# Editing a nanobody against a phage gp6-like head-tail connector protein

The surface this nanobody covers is a largely hydrophobic, helical patch on a phage gp6-like head-tail connector protein, bordered by a loop near the end of the target's sequence. All structures and outcomes here are computed, not measured, with each effect judged by how a predicted interface rates.

Target sequence: MEETKQFHPLLAVFKERMKIFHDAEDGNLSRMLTSSEKAILDLTGAFDLSDSRTEELVLERARYLYNDQVEFFFTNFQGELLELSLQNHPIGGKEC

Starting nanobody: QVQLQESGGGLVQAGGSLRLSCAASGNIDGIYAAGWYRQAPGKEREFVAGIFIGQPPFYADSVKGRFTISRDNAKNTVYLQMNSLKPEDTAVYYCAVVVPLDSSGTRFGAYWGQGTQVTVSS

This is the structural model for those sequences.
């Protein structure tokens, strides 16, 4: 039973993208990734991050959040968000 | 359970205008996001226009300046005003909406209409 800090699975990838080479912010970065994952999964209806498009949106939202720019995230990604949301959520129950 | 009904399609000459409507029925408290898509015979479905609540609308490059998406949340209805129509705009047009699934404001569902034919003759 391990009740150590469990960081978001994307933490290492995110730190590499942001060129963060220290561990001092890991807790905060992990919370940003967790918050971003929830926001993206809730909106797009994705089940998990296995689709690379969904994963990329999580990483991008976390980057905007890290830079105090999250209010601009939706403007810049609204087309992708709409497409994924419509693709992953229930459609009218027919394969047409 | 949300159902969408598109209307306003039909046959029009090039240069003409049509206004598509997409009325959402069911117990919903507004539309968080909406989009119009189209599919011509033998082609993939393509994005036309979209709008999220509280944000400016956005468009495919092929329709910018000619088409306008809007919504009336009091009527749970989304519109697509199509001006300066071209034969290339001929397609079945589908509306789609994203609505809240519960009162939490964090869960959403997507619903699609059955489509309406738009035919633009030269």
């Amino acid at each position: 039973m391990e009740e150590t800090k469990q960081f978001h699975p994307l933490l290492a990838v995110f730190k590499e993208r942001m060129k963060i080479f220290h561990d001092a912010e890991d807790g905060n970065l992990s919370r940003m990734l967790t918050s971003s994952e929830k926001a993206i999964l809730d909106l797009t209806g994705a089940f998990d991050l296995s689709d690379s498009r969904t994963e990329e949106l999580v990483l991008e939202r976390a980057r905007y959040l890290y830079n105090d720019q999250v209010e601009f995230f939706f403007t810049n990604f609204q087309g992708e968000l709409l497409e994924l949301s419509l693709q992953n959520h229930p459609i009218g129950g027919k394969e047409c | 359970q949300v159902q969408l009904q598109e209307s306003g399609g039909g046959l029009v000459q090039a240069g003409g205008s049509l206004r598509l409507s997409c009325a959402a029925s069911g117990n919903i408290d507004g539309i968080y996001a909406a989009g119009w898509y189209r599919q011509a015979p033998g082609k993939e479905r393509e994005f036309v226009a979209g709008i999220f609540i509280g944000q400016p609308p956005f468009y495919a490059d092929s329709v910018k300046g000619r088409f306008t998406i809007s919504r009336d949340n009091a009527k749970n209805t989304v519109y697509l005003q199509m001006n300066s129509l071209k034969p290339e705009d001929t397609a079945v047009y589908y509306c789609a909406v994203v609505v809240p699934l519960d009162s939490s404001g964090t869960r959403f569902g997507a619903y699609w209409g059955q489509g309406t034919q738009v035919t633009v003759s030269s």

Numbering runs sequentially along each chain, without an antibody scheme. At the start, binder F52 and F58 in CDR2 and framework F47 gather around target L82. Framework Y37 and W112 join A96, V98 and A110 in CDR3 around target L86. Binder Y32 in CDR1 meets target L43, while F108 and A110 meet target H89.

Each design edits the running best, initially this nanobody, and is compared with it.

## Design 1: P56G/F58Y/T106R/Y111E

In CDR2, P56 grazes target Q78, and F58 rests on target Q78, G79 and L82. T106 and Y111 in CDR3 have no steady partner. What do these four edits do together?

Result: The set is computed to be unfavorable, and no reliable pose emerges. An added hydroxyl at 58 may fit poorly against the helix, or glycine may loosen CDR2, but neither is tested alone.

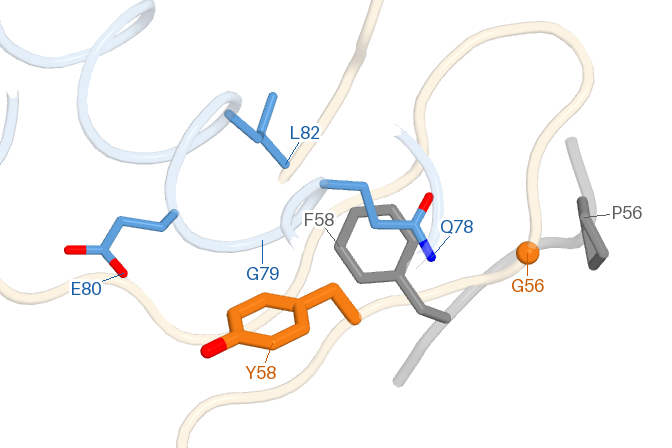
F58Y and P56G near target Q78, G79, E80 and L82, with old side chains gray, new ones orange and target residues blue. In every panel, a dashed line is a polar contact in that particular model; the discussion ignores those that don't recur across predictions.

## Design 2: D29Y

D29 in CDR1 makes no lasting contact with the target. Does an aromatic ring here change anything?

Result: The edit is predicted to be harmless but brings no gain, so it is not kept. Y29 also stays clear of the target, which probably explains the indifference.

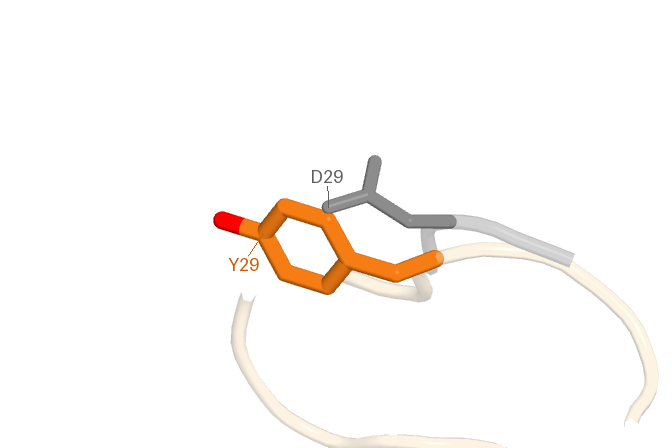
D29Y, with no target residue close enough to draw.

## Design 3: F108R

F108 in CDR3 lies against target H89. How does a long, positively charged side chain compare?

Result: Arginine is computed to be favorable, giving a new running best. R108 still leans on H89 and adds a hydrogen bond to the backbone of target D42. Its length likely lets it keep the packing while reaching an acceptor that phenylalanine cannot use.

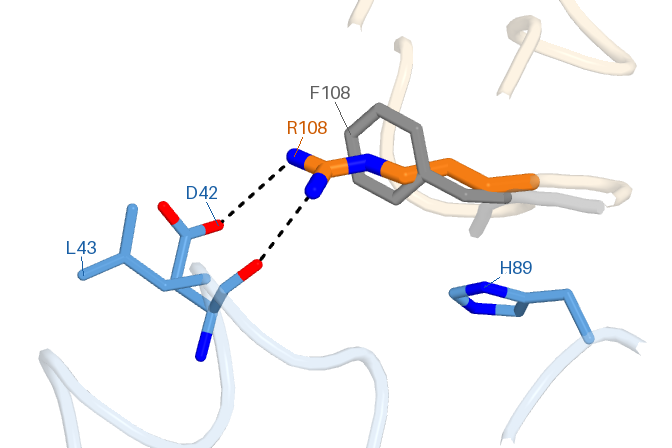
F108R with target D42, L43 and H89.

## Design 4: Y32F/F52I/A96R/R108K

Binder Y32 brushes target D42 and L43, F52 covers target F74, L81 and L82, and A96 sits on target L86. R108 bonds to the target's D42 backbone and touches H89. What follows from replacing all four?

Result: The combination is predicted to be very harmful, leaving no trustworthy pose. Plausible causes include losing the ring at 52 and forcing a bulky charge against L86.

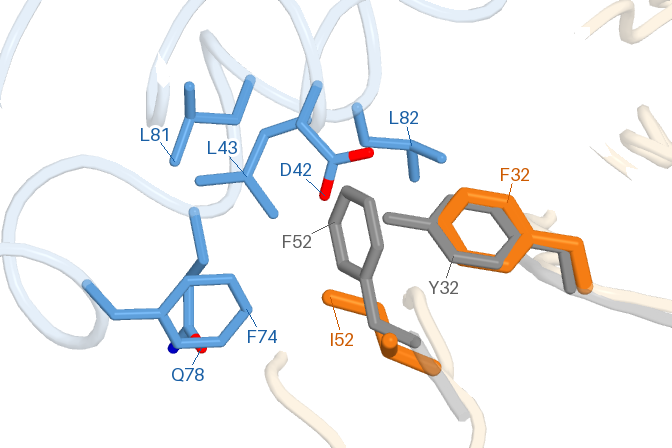
F52I and Y32F with target D42, L43, F74, Q78, L81 and L82.

## Design 5: Q55D/F58Y/A110P

In CDR2, Q55 contacts target F74, and F58 contacts target Q78 and L82. A110 nestles against target L86 and H89, its backbone hydrogen-bonding to those of H89 and G92. How do these edits fare?

Result: They are computed to be strongly unfavorable, and the binder's placement becomes uncertain. Proline lacks a backbone NH and could disrupt the pairing at 110, though the other edits may contribute.

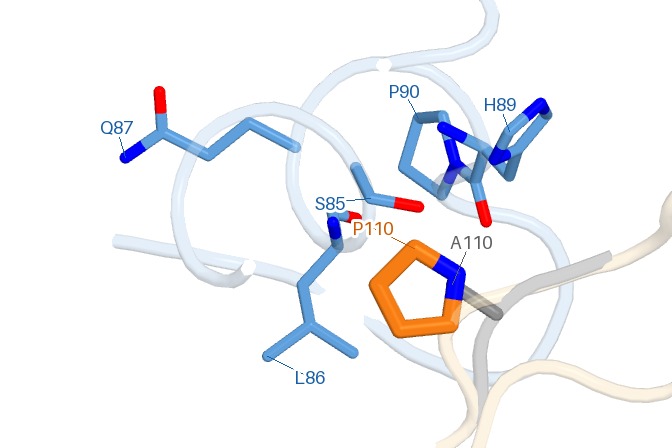
A110P with target S85, L86, Q87, H89 and P90.

## Design 6: Q55E/S103P/G109A

Binder Q55 lies on target F74. In CDR3, S103 has no regular partner and G109 just reaches target H89. Does this trio shift the prediction?

Result: The effect is predicted to be neutral, and the running best stands. E55 keeps the F74 contact, while P103 and A109 have no steady contacts. R108 loses its packing on H89, suggesting that this contact is dispensable.

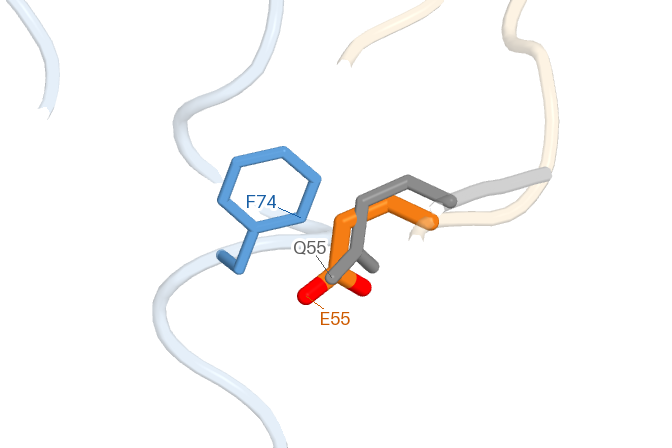
Q55E beside target F74.

## Design 7: F52V

Binder F52 spans target F74, L81 and L82. What happens with a smaller hydrophobic side chain?

Result: This single edit is computed to be highly unfavorable, with no dependable pose. Valine is probably too short to cover the three residues, so hydrophobicity alone seems insufficient here.

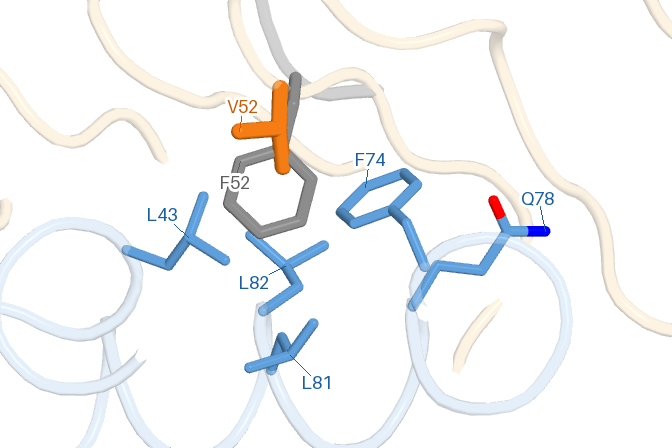
F52V with target L43, F74, Q78, L81 and L82.

## Design 8: G109A

Binder G109 only skims target H89. What does an added methyl group do on its own?

Result: Alanine is predicted to be harmless, without improving on the running best. A109 has no steady target contact, so the faint touch apparently matters little.

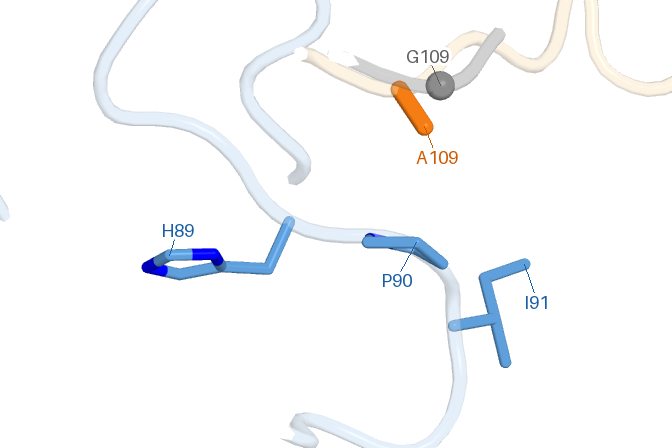
G109A near target H89, P90 and I91.

## Design 9: Y32S/G35S/A110V/Y111N

In CDR1, Y32 lightly touches target D42 and L43, and G35 grazes target L82. A110 sits on target L86 and H89 and pairs with the loop's backbone, while Y111 meets target G92. How does the interface respond?

Result: The set is predicted to be harmful, and no convincing pose is found. Branched valine may crowd position 110, but the blame cannot be divided among the edits.

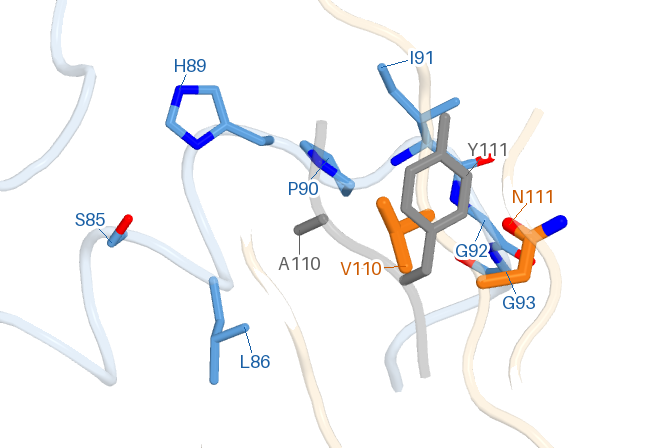
A110V and Y111N with target S85, L86 and H89 through G93.

## Design 10: A110S

Binder A110 contacts target L86 and H89, with backbone bonds to H89 and G92. What difference does a hydroxyl make?

Result: Serine is computed to be favorable and joins the running best. S110 stays on L86 and hydrogen-bonds to its backbone, while the backbone pairing now involves H89 and I91. Binder W112 also gains contact with target K94. A small donor likely suits the end of the helix, where backbone carbonyls are often free.

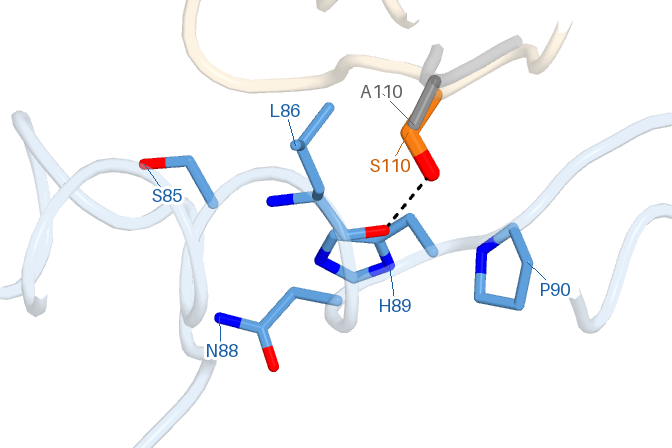
A110S with target S85, L86, N88, H89 and P90.

## Design 11: G35D/F52R/V97L/Y111S

Binder G35 and V97 brush target L82 and L86, respectively. F52 covers target F74, L81 and L82, and Y111 rests on target I91. What comes of these replacements?

Result: A strongly harmful effect is predicted, with no settled pose. Charges at 35 and 52 would face hydrophobic residues, a likely cost, although neither edit is isolated.

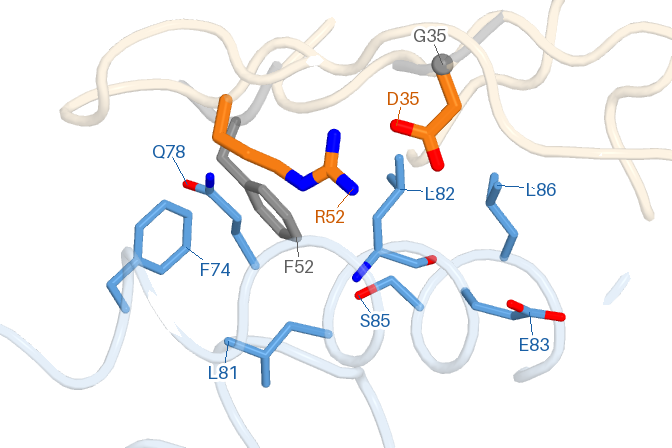
F52R and G35D with target F74, Q78, L81, L82, E83, S85 and L86.

## Design 12: F58Y/L101I/R108D/G109D

Binder F58 lies on target Q78 and L82. In CDR3, L101 skims target I91, G109 skims H89 and I91, and R108 bonds to the target's D42 backbone while touching G45. Where does this combination lead?

Result: It is computed to be very unfavorable and yields no credible pose. Aspartate cannot donate arginine's hydrogen bond and may be repelled by D42. F58Y is again a suspect, but only in company.

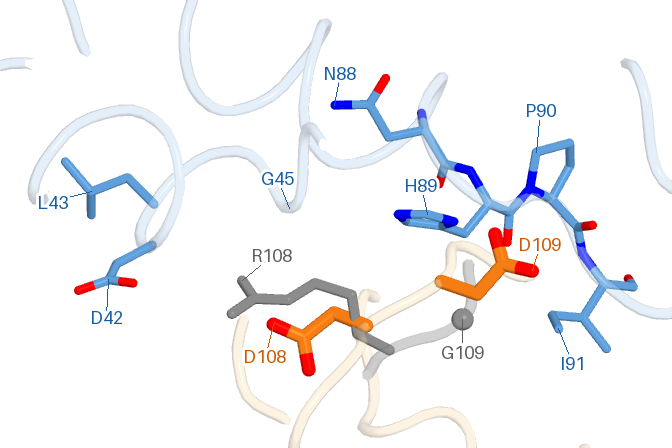
R108D and G109D with target D42, L43, G45 and N88 through I91.

## Design 13: F52W/Q55R/P57G/V97A

Binder F52 contacts target F74, L81 and L82, and Q55 shares F74. P57 in CDR2 has no steady partner, and V97 grazes target L86. How do the four edits work out?

Result: Together they are predicted to be helpful, and all are carried forward. W52 keeps the hydrophobic contacts and adds a hydrogen bond to the backbone of target Q78. R55 lies on F74, G57 remains free, and A97 still grazes L86. The gain survives the loss of binder F47's contact with L82, R108's with G45 and S110's backbone bond to I91. Tryptophan's broad ring and NH offer a plausible explanation, though it is not tested alone.

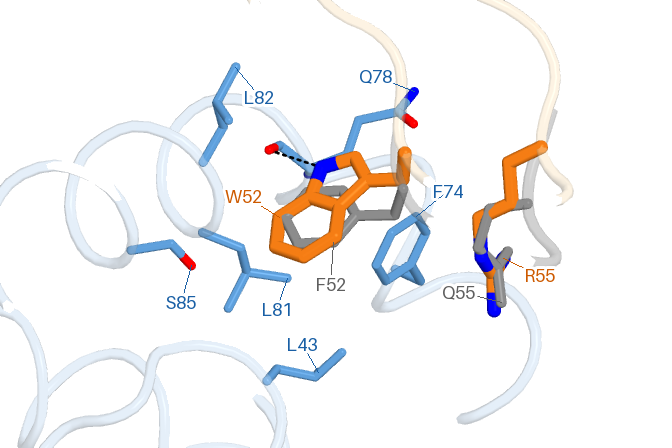
F52W and Q55R with target L43, F74, Q78, L81, L82 and S85.

## Design 14: G109A

Binder G109 now brushes target H89 and G93. Does alanine behave differently in this setting?

Result: The edit is again computed to be neutral and is not kept. A109 only skims H89, apparently adding little.

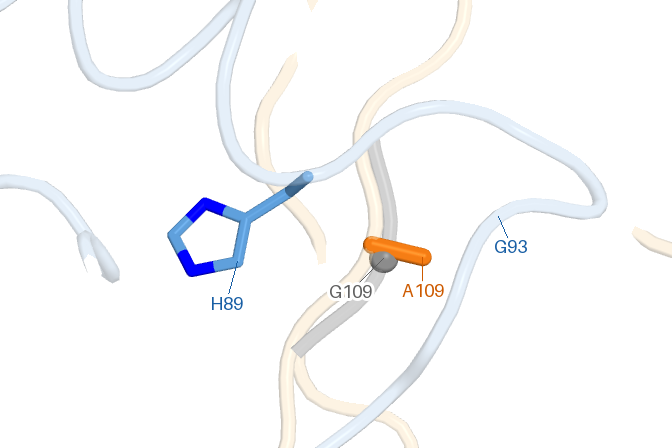
G109A with target H89 and G93.

## Design 15: R55S/F58R/G109D/S110T

Binder R55 rests on target F74, and F58 on target Q78, G79 and L82. G109 grazes target H89 and G93, while S110 sits on target L86 and bonds to the L86 and H89 backbones. What is the effect of changing them all?

Result: The outcome is predicted to be severely harmful, with the pose left unresolved. Losing the ring at 58 could be responsible, as could threonine's extra methyl at 110.

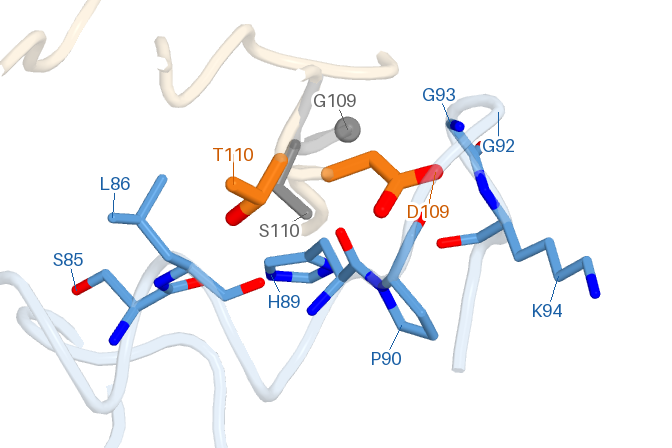
S110T and G109D with target S85, L86, H89, P90, G92, G93 and K94.

## Design 16: Y32V/F58V/L101Y/Y111D

Binder Y32 lightly meets target D42 and L43, and F58 covers target Q78, G79 and L82. L101 and Y111 contact target G93 and G92, respectively. How does this set compare?

Result: It is computed to be strongly unfavorable, and the binder adopts a different pose. V58 now lies on target L86, H89 and I91, while the other edited residues have no steady contacts. The F58 ring may have helped hold the original orientation.

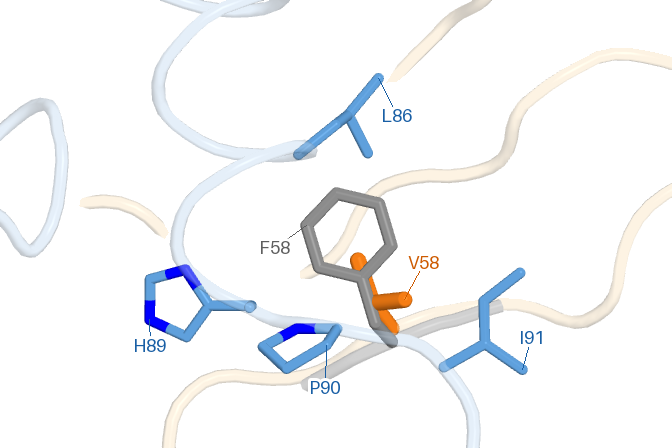
F58V with target L86, H89, P90 and I91.

## Design 17: D29Y/G109A/Y111R

Binder D29 has no lasting contact, G109 skims target H89 and G93, and Y111 lies on target G92. What do these edits do jointly?

Result: The trio is predicted to be helpful and becomes the running best. Y29 stays free, A109 brushes H89, and R111 packs against target I91. Binder Y32 also gains a hydrogen bond to the backbone of target L43. Since D29Y and G109A were each neutral alone, Y111R is the likeliest contributor, perhaps by laying its long chain along I91, though a joint effect is possible.

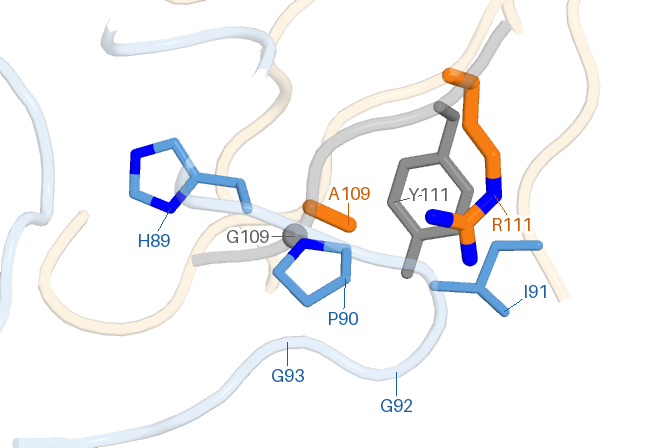
Y111R and G109A with target H89 through G93.

## The resulting nanobody

Design 17 is the overall best, carrying D29Y/F52W/Q55R/P57G/V97A/F108R/G109A/A110S/Y111R. It is computed to be far more favorable than the start, with a confidently predicted interface.

Final sequence: QVQLQESGGGLVQAGGSLRLSCAASGNIYGIYAAGWYRQAPGKEREFVAGIWIGRPGFYADSVKGRFTISRDNAKNTVYLQMNSLKPEDTAVYYCAAVVPLDSSGTRRASRWGQGTQVTVSS

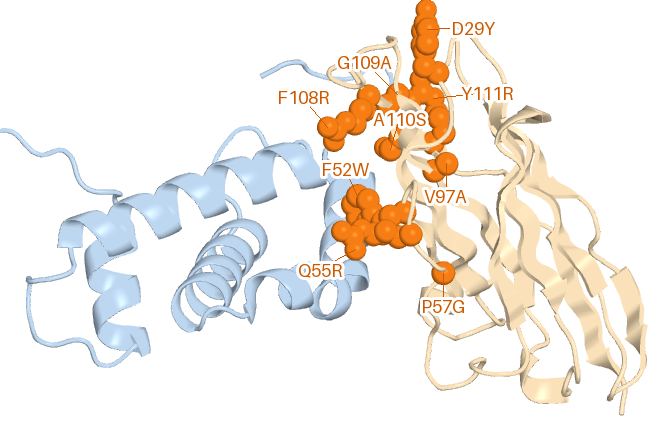
The final complex, with the target pale blue, the binder pale orange and side chains that differ from the start as orange spheres.

## What this target wants from a binder

The predictions favor aromatic cover for the hydrophobic helix: phenylalanine or tryptophan at binder 52 over target F74, L81 and L82, and phenylalanine at 58 over target Q78, G79 and L82. Binder Y37, A96 and V98 supply the packing around target L86.

They also favor hydrogen bonds to the target's backbone. The clearest cases are a long donor at binder 108, arginine reaching D42, and a small one at 110, serine reaching L86 and H89. Binder W52 and Y32 add bonds to Q78 and L43. Arginines at 55 and 111 suit target F74 and I91, though both arrive alongside other edits. Position 29 accepts tyrosine and 109 accepts alanine, with no gain alone.

The firmest warning is against shrinking position 52 to valine. Evidence from combined edits also argues against replacing F58, putting proline or a branched residue at 110, placing aspartate at 108 or 109, and pressing charges against target L82 or L86.